# Mutations in an antibody Fv directed at GcrA

The target is the cell cycle regulator GcrA from Pseudomonadota, possibly a single domain of it.

Target (residues unprefixed): MQSTWPLVKRWTAEEHHRLKTLAESGMRADEIAATLSRSEKAVRARAWQHGITLKLLAPKPGPPKRVHVKTR

Starting Fv (heavy chain H:, light chain L:, each numbered sequentially): VH: EVQLVQSGAEVKKPGASVKVSCKASGYSITTYGTHWVRQAPGQGLEWIGGISLHYDLTVYRRKFQGRVTMTADTSTSTVYMELSSLRSEDTAVYYCARQFGRSPFDVWGQGTLVTVSS VL: DVQVTQSPSSLSASVGDRVTITCRSSQSLVDDDGNKYLSWYLHKPGKAPQLLIYEASKRASGVPDRFSGSGSGTDFTLTISSLQPEDFATYYCMQSLEFPFTFGQGTKVEIK

Folding the sequences together gives this model.
């Protein structure tokens, strides 16, 4: 597995603004992803880069320890 | 008060793996992201990747994808970076660093020298 | 990927000199709210890198006021107004607009 992660789809200023607006309205990360036609991982990564708080699904017991290597 | 303390230096043979630890104190690793940066001899700083427990995400620079794994243990406030299939060009000092908002890398670990030689 | 390029790659200077280092990005590092995703680091051999400037122009805690950052868009500058003996080091800019985060090649500031 390589991964190169060939993420070539850049965020437009309009898309970024929509992400911020939807997050502020309390929309969950998976719902935002569906709305923007982006993967949930892309939404979470963009939010992380820019300090945008996301509403996430309730985690399973013991959640953050299960963060994994991205697969292609 | 805010501090990152890394595990000690490692010497490895080509093909082996190394796992470097980064213990955080004075803040929660579930709040702030942790990144790994290395510097090979005579080279500049190179970002390897990062882990965010808040966003439930790991991201890796493409050249390391498939060879690097970042994990965390909240009970010990420790982040780990494991690099496998080591090569001589992986010889470097490896740093962990805390991301603070839009100001990445306000706190750094002391560095861990990893030497890969036959 | 966003690329950042520093210049010069090295320079020689004397204590008291004004030093200017530039960093140029392959695309704008400023978002619609005016946030600037450019930081500067100081790095000495055997020590961890140290954050000097974040958001292009804001000094990190404990950084002397002889260090200043400026710029917007794709062009950014770190200035040391009066070089001190402890300032001989390698300086890096880094963009954090998007992953992968990328560093400039570094500028080594040496004693003349």
């Amino acid at each position: 597995m390589q991964s190169t992660w060939p993420l070539v789809k850049r965020w437009t200023a309009e898309e970024h603004h929509r992400l911020k607006t939807l997050a502020e309205s309390g929309m969950r990360a998976d719902e935002i992803a569906a709305t923007l036609s982006r993967s949930e991982k892309a939404v979470r990564a963009r939010a992380w880069q820019h300090g945008i708080t996301l509403k996430l699904l309730a985690p399973k017991p013991g959640p953050p320890k299960r963060v994994h290597v991205k697969t292609r | 008060e805010v501090q990152l303390v890394q595990s000690g230096a490692e010497v490895k043979k080509p093909g082996a793996s190394v796992k470097v630890s980064c213990k955080a104190s004075g803040y929660s690793i579930t709040t702030y992201g942790t990144h790994w940066v290395r510097q090979a001899p005579g080279q500049g700083l190179e970002w390897i990747g990062g882990i965010s427990l808040h966003y439930d995400l790991t991201v890796y620079r493409r050249k390391f994808q498939g060879r690097v794994t970042m994990t965390a243990d909240t009970s010990t406030s420790t982040v780990y970076m494991e690099l496998s299939s080591l090569r001589s060009e992986d010889t470097a000092v490896y740093y962990c660093a805390r991301q603070f908002g839009r100001s990445p890398f306000d706190v750094w670990g002391q560095g861990t020298l990893v030497t890969v030689s036959s | 990927d966003v690329q950042v390029t520093q210049s010069p790659s090295s320079l020689s200077a004397s204590v008291g000199d004004r030093v200017t280092i530039t960093c140029r990005s392959s695309q704008s590092l400023v978002d619609d709210d005016g946030n600037k995703y450019l930081s500067w680091y100081l790095h000495k051999p055997g020590k961890a890198p140290q954050l000097l400037i974040y958001e292009a122009s804001k000094r990190a805690s404990g950084v002397p006021d002889r260090f200043s950052g400026s710029g917007s868009g794709t062009d950014f500058t770190l200035t040391i107004s009066s070089l001190q003996p402890e300032d001989f080091a390698t300086y890096y800019c880094m963009q954090s607009l998007e992953f992968p985060f990328t560093f400039g090649q570094g500028t080594k500031v040496e004693i003349k």

Every structure and binding outcome here comes from computation rather than measurement.

## Tryptophan in place of H:Gly33 and methionine in place of H:Leu57

This double mutant is predicted to lose affinity relative to the starting design, which remains the reference. H:Gly33 only grazes Trp48, while H:Leu57 lies against Lys41, Arg44, Ala45 and Trp48. The mutant cannot be placed reliably on the target. Crowding near Trp48 is plausible, but neither mutation can be blamed individually.

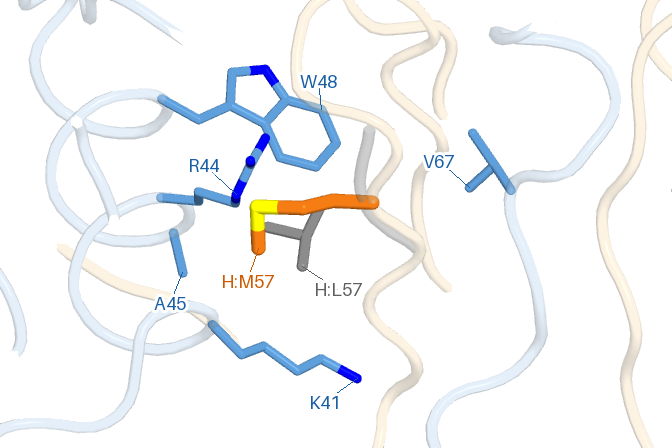
Methionine in place of H:Leu57, overlaid on the reference pose near Lys41, Arg44, Ala45 and Trp48, with the old side chain gray, the new one orange and target residues blue. Throughout, dashed lines are the polar contacts of just the one model drawn; some don't hold up in repeat predictions, and the text doesn't count them.

## Aspartate in place of L:Leu97

The predicted effect of this aspartate on affinity is strongly beneficial. In CDR-L3, leucine hydrogen-bonds to His50 through its backbone. Aspartate keeps that bond and adds a backbone bond to Arg46 and a side-chain bond to His50. The pose shifts, and H:Gln99 gains a bond to the Trp48 backbone. A carboxylate probably suits this polar, basic patch better than a hydrocarbon does. The mutant becomes the reference.

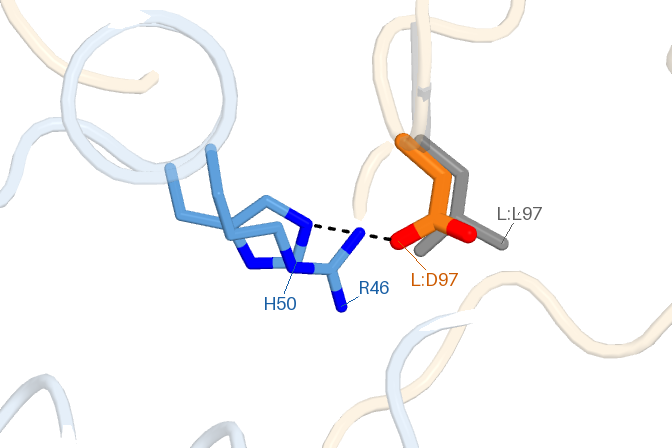
Aspartate in place of L:Leu97, beside Arg46 and His50.

## Proline in place of L:Phe99

With this proline, the target is expected to find the Fv a far looser partner. Phenylalanine rests against Ala45, Trp48 and Gln49, whereas the mutant has no dependable modelled pose. Proline removes the aromatic surface and may also distort CDR-L3. Phenylalanine stays.

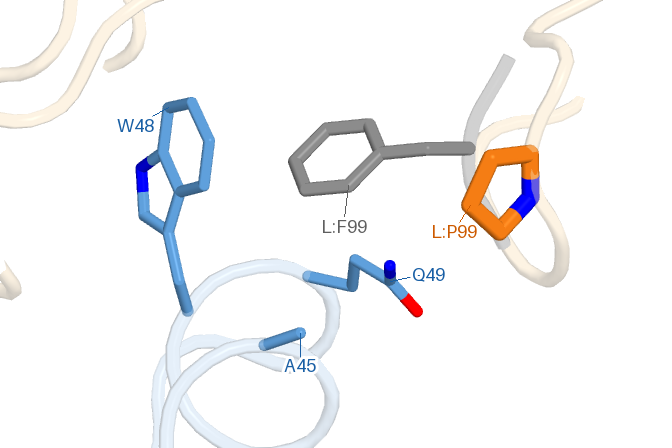
Proline in place of L:Phe99, beside Ala45, Trp48 and Gln49.

## Tyrosines in place of H:Gly50 and H:Val59

The double tyrosine mutant is classified as strongly affinity-reducing in the prediction. In CDR-H2, H:Val59 packs against Trp48 and H:Gly50 just reaches it. The mutant's placement is uncertain. There may be too little room for two added rings, although their separate effects are unknown. Neither is kept.

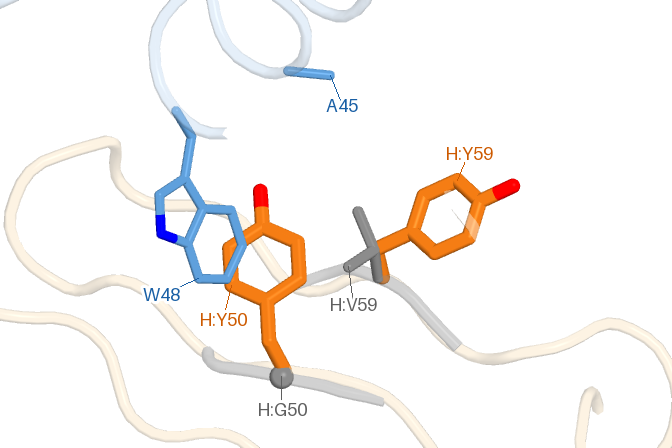
Tyrosines in place of H:Gly50 and H:Val59, overlaid on the reference pose near Ala45 and Trp48.

## Tyrosines in place of H:His54 and L:Asp31

Against the reference, the predicted binding advantage goes to this mutant. Both original residues make only marginal contact, H:His54 with Leu54 and L:Asp31 with His16 and His50. H:Tyr54 hydrogen-bonds to the Leu54 backbone and lies against Leu56. L:Tyr31 packs against both histidines and hydrogen-bonds to Arg46.

In the shifted pose, H:Tyr55 also bonds to the Leu54 backbone, and L:Asp97 forms a salt bridge with Arg46. The rings appear to fill underused space, though this comparison cannot divide the credit. Both enter the reference.

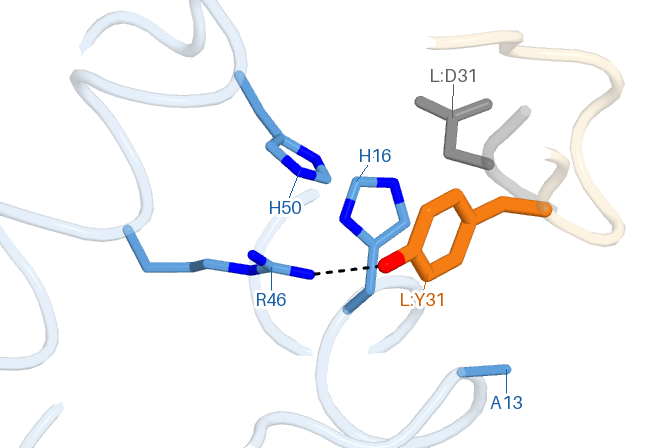
Tyrosine in place of L:Asp31, beside Ala13, His16, Arg46 and His50.

## Glutamate in place of L:Tyr31

The glutamate mutant is predicted to lose affinity. It trades tyrosine's hydrogen bond to Arg46 for a salt bridge and retains packing against His50, but not His16. L:Asp97 loses its own bridge to Arg46, and H:Tyr55 loses its Leu54 backbone bond and Leu56 contact. The two carboxylates may compete for one arginine. Tyrosine stays.

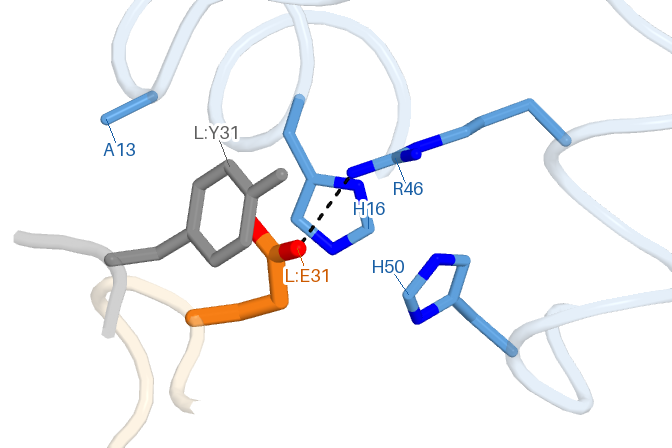
Glutamate in place of L:Tyr31, beside Ala13, His16, Arg46 and His50.

## Leucine in place of L:Asp97

The computed effect of restoring leucine is strongly detrimental to affinity. Leucine keeps the backbone bond to His50 and packs against that residue, but the side-chain hydrogen bond and both Arg46 interactions disappear as the pose shifts. Nonpolar contact seems a poor substitute here, and aspartate is retained.

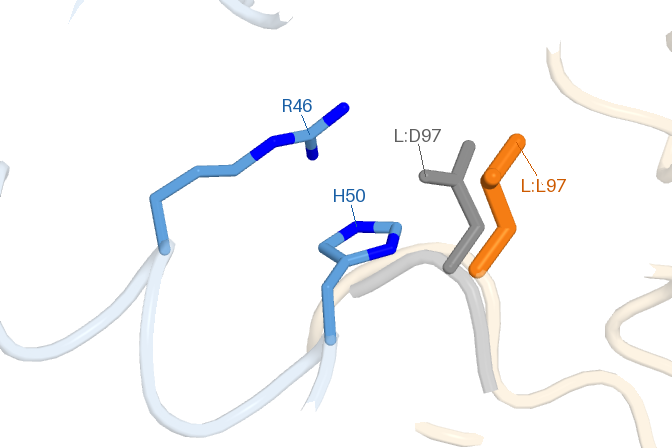
Leucine in place of L:Asp97, beside Arg46 and His50.

## Asparagine in place of H:Ser52

With this asparagine, the Fv is predicted to be a tighter partner for the target. Both serine and asparagine sit against Trp48, and the only added contact is between nearby H:Tyr54 and Thr53. The contacts do not clearly explain the gain. The mutant becomes the reference.

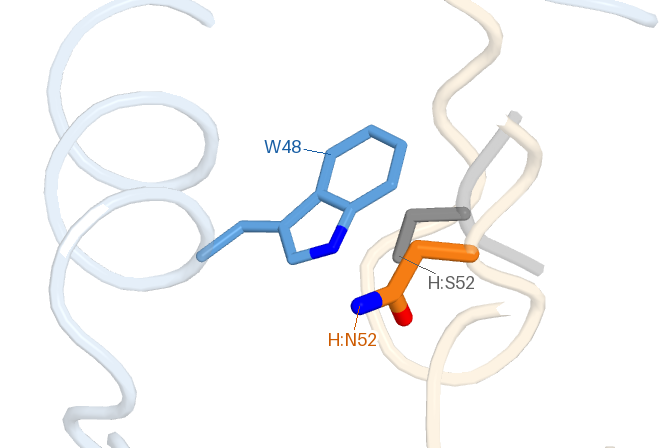
Asparagine in place of H:Ser52, beside Trp48.

## Tryptophan in place of L:Asp33

The prediction classifies this tryptophan mutant as affinity-neutral. Aspartate packs against Lys20 and forms a salt bridge with it, while tryptophan keeps only the packing. The contact between H:Tyr54 and Thr53 also lapses. The bridge may contribute little, or the larger ring may compensate for it. The reference is unchanged.

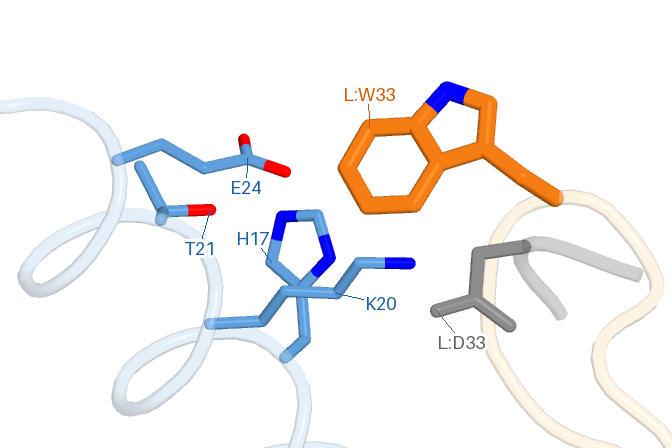
Tryptophan in place of L:Asp33, beside His17, Lys20, Thr21 and Glu24.

## Glutamate in place of L:Tyr31, with H:Asn52 present

When glutamate is compared with the updated reference, the reference has the predicted binding advantage. This time glutamate preserves packing against both His16 and His50, so losing His16 cannot explain both results. Its salt bridge to Arg46 again coincides with loss of the L:Asp97 bridge, consistent with competition. H:Tyr54 also loses contact with Thr53. The mutation is dropped.

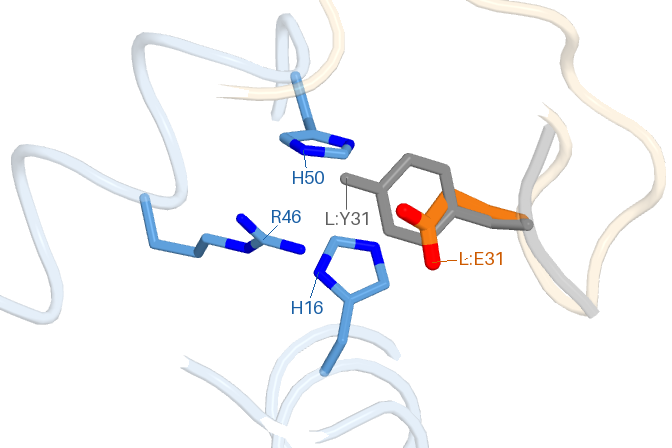
Glutamate in place of L:Tyr31, beside His16, Arg46 and His50.

## Arginine in place of H:Tyr55

The arginine mutant is expected to lose a great deal of affinity. It preserves the hydrogen bonds to Arg44 and Ile52 and the packing against Ala47 and Trp48. However, it gives up packing against Arg44, Leu54 and Leu56 and the bond to the Leu54 backbone, while H:Tyr54 parts from Thr53. A flexible, charged side chain probably cannot replace a ring on this largely hydrophobic surface. Tyrosine stays.

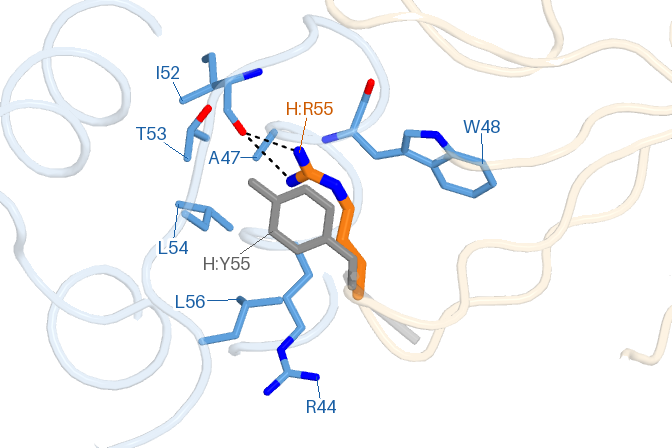
Arginine in place of H:Tyr55, among Arg44, Ala47, Trp48, Ile52, Leu54 and Leu56.

## Histidine in place of H:Tyr54

Restoring histidine has a detrimental effect on predicted affinity. Histidine keeps the Leu54 backbone bond and Leu56 contact, but no longer reaches Thr53, and the pose shifts. This reversion isolates a contribution from H:Tyr54, which is retained. Its larger ring may seat the loop better, although the Thr53 contact alone is a doubtful explanation because the neutral L:Trp33 mutant also lacks it.

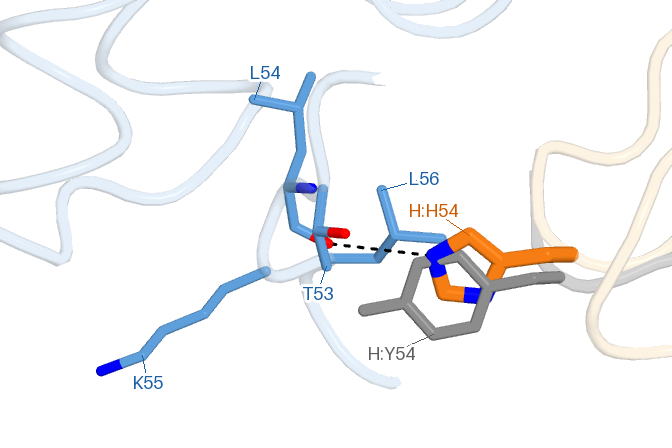
Histidine in place of H:Tyr54, beside Thr53, Leu54, Lys55 and Leu56.

## Tyrosine in place of H:Gln99

With this tyrosine in CDR-H3, the Fv is modelled as a looser partner. Glutamine hydrogen-bonds to both the backbone and the side chain of Trp48. Tyrosine instead packs against Trp48 and Gln49 and bonds to the Gln49 backbone, while H:Tyr54 loses its Thr53 contact. The added packing apparently does not repay the lost bonds to Trp48. Glutamine stays.

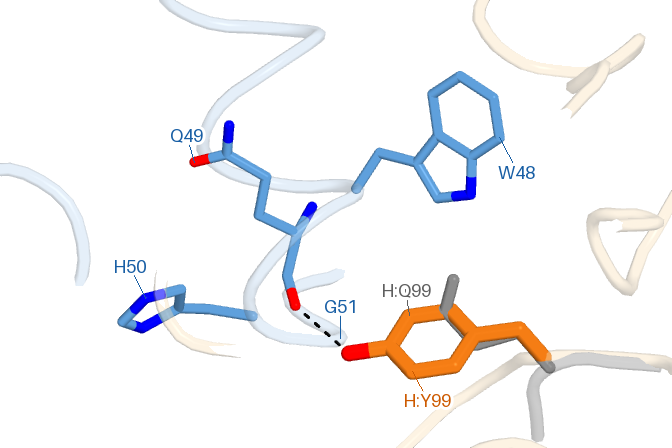
Tyrosine in place of H:Gln99, beside Trp48, Gln49, His50 and Gly51.

## Tryptophan in place of L:Pro100

This mutant's computed classification is strongly affinity-reducing. Proline has no persistent target contact, whereas tryptophan reaches Ala45, Trp48 and Gln49. The pose shifts, adding a backbone bond from L:Asp97 to Gln49 and a salt bridge from L:Glu98 to Arg46. Meanwhile, packing is lost between H:Tyr54 and Thr53, H:Tyr55 and Ala47, and L:Tyr31 and His50. Proline may hold CDR-L3 in shape, or the bulky indole may displace better contacts. Proline is retained.

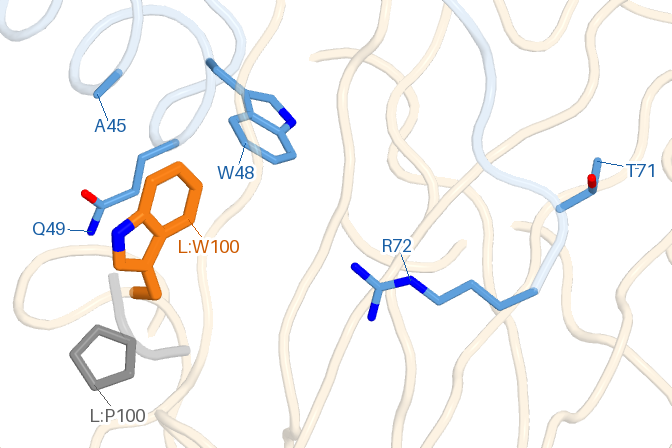
Tryptophan in place of L:Pro100, beside Ala45, Trp48 and Gln49.

## Lysine in place of L:Tyr31

Between the lysine mutant and the reference, predicted binding favors the reference. Lysine still lies against His16 and His50, but replaces the hydrogen bond to Arg46 with a nearby positive charge. The pose shifts, and H:Tyr54 loses contact with Thr53. Repulsion probably contributes, though the glutamate results suggest that a neutral ring suits this site better than either charge. Tyrosine stays.

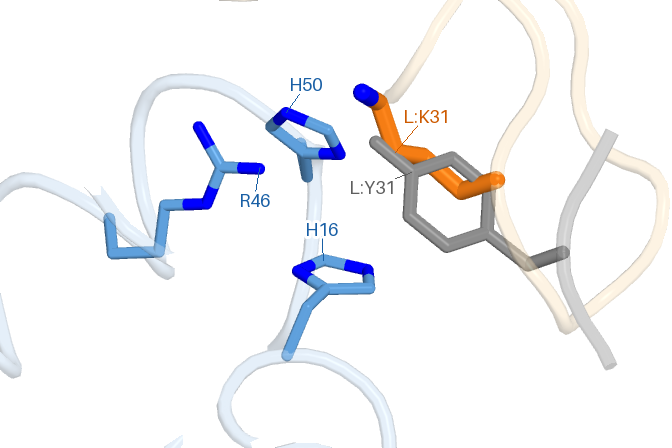
Lysine in place of L:Tyr31, beside His16, Arg46 and His50.

## The design with H:Asn52, H:Tyr54, L:Tyr31 and L:Asp97

The best design overall carries these four mutations. It is predicted to bind far better than the starting Fv, and its interface is modelled with confidence.

Final Fv: VH: EVQLVQSGAEVKKPGASVKVSCKASGYSITTYGTHWVRQAPGQGLEWIGGINLYYDLTVYRRKFQGRVTMTADTSTSTVYMELSSLRSEDTAVYYCARQFGRSPFDVWGQGTLVTVSS VL: DVQVTQSPSSLSASVGDRVTITCRSSQSLVYDDGNKYLSWYLHKPGKAPQLLIYEASKRASGVPDRFSGSGSGTDFTLTISSLQPEDFATYYCMQSDEFPFTFGQGTKVEIK

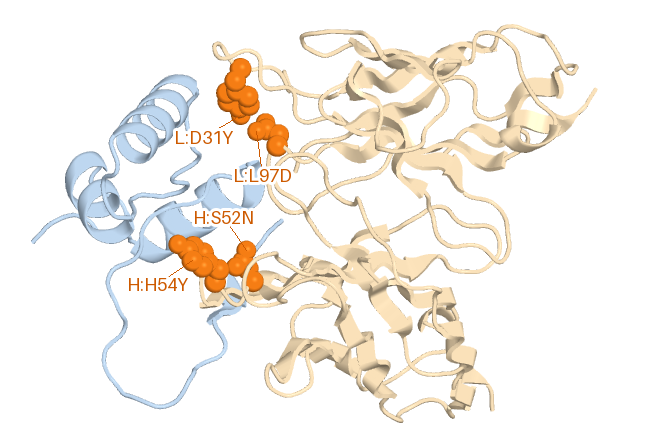
The whole final complex, with the target pale blue, the Fv pale orange and the side chains that differ from the start as orange spheres.

The predictions favor a binder that surrounds Trp48 while engaging the patches on either side. Around Trp48, they favor a hydrogen-bonding amide at H:99, asparagine at H:52 and an aromatic ring at L:99, alongside packing from H:His35, H:Leu57 and H:Val59. Along the Ile52–Leu56 loop, tyrosines at H:54 and H:55 combine packing with bonds to the target backbone. At Arg46 and His50, the preferred pairing is aspartate at L:97 with tyrosine at L:31. The salt bridge from L:33 to Lys20 appears replaceable.

The predictions disfavor either charge at L:31, leucine at L:97, arginine at H:55 and proline at L:99. They also discourage adding large rings around Trp48, whether at H:99, at L:100 or in the paired mutations involving H:33, H:50 and H:59.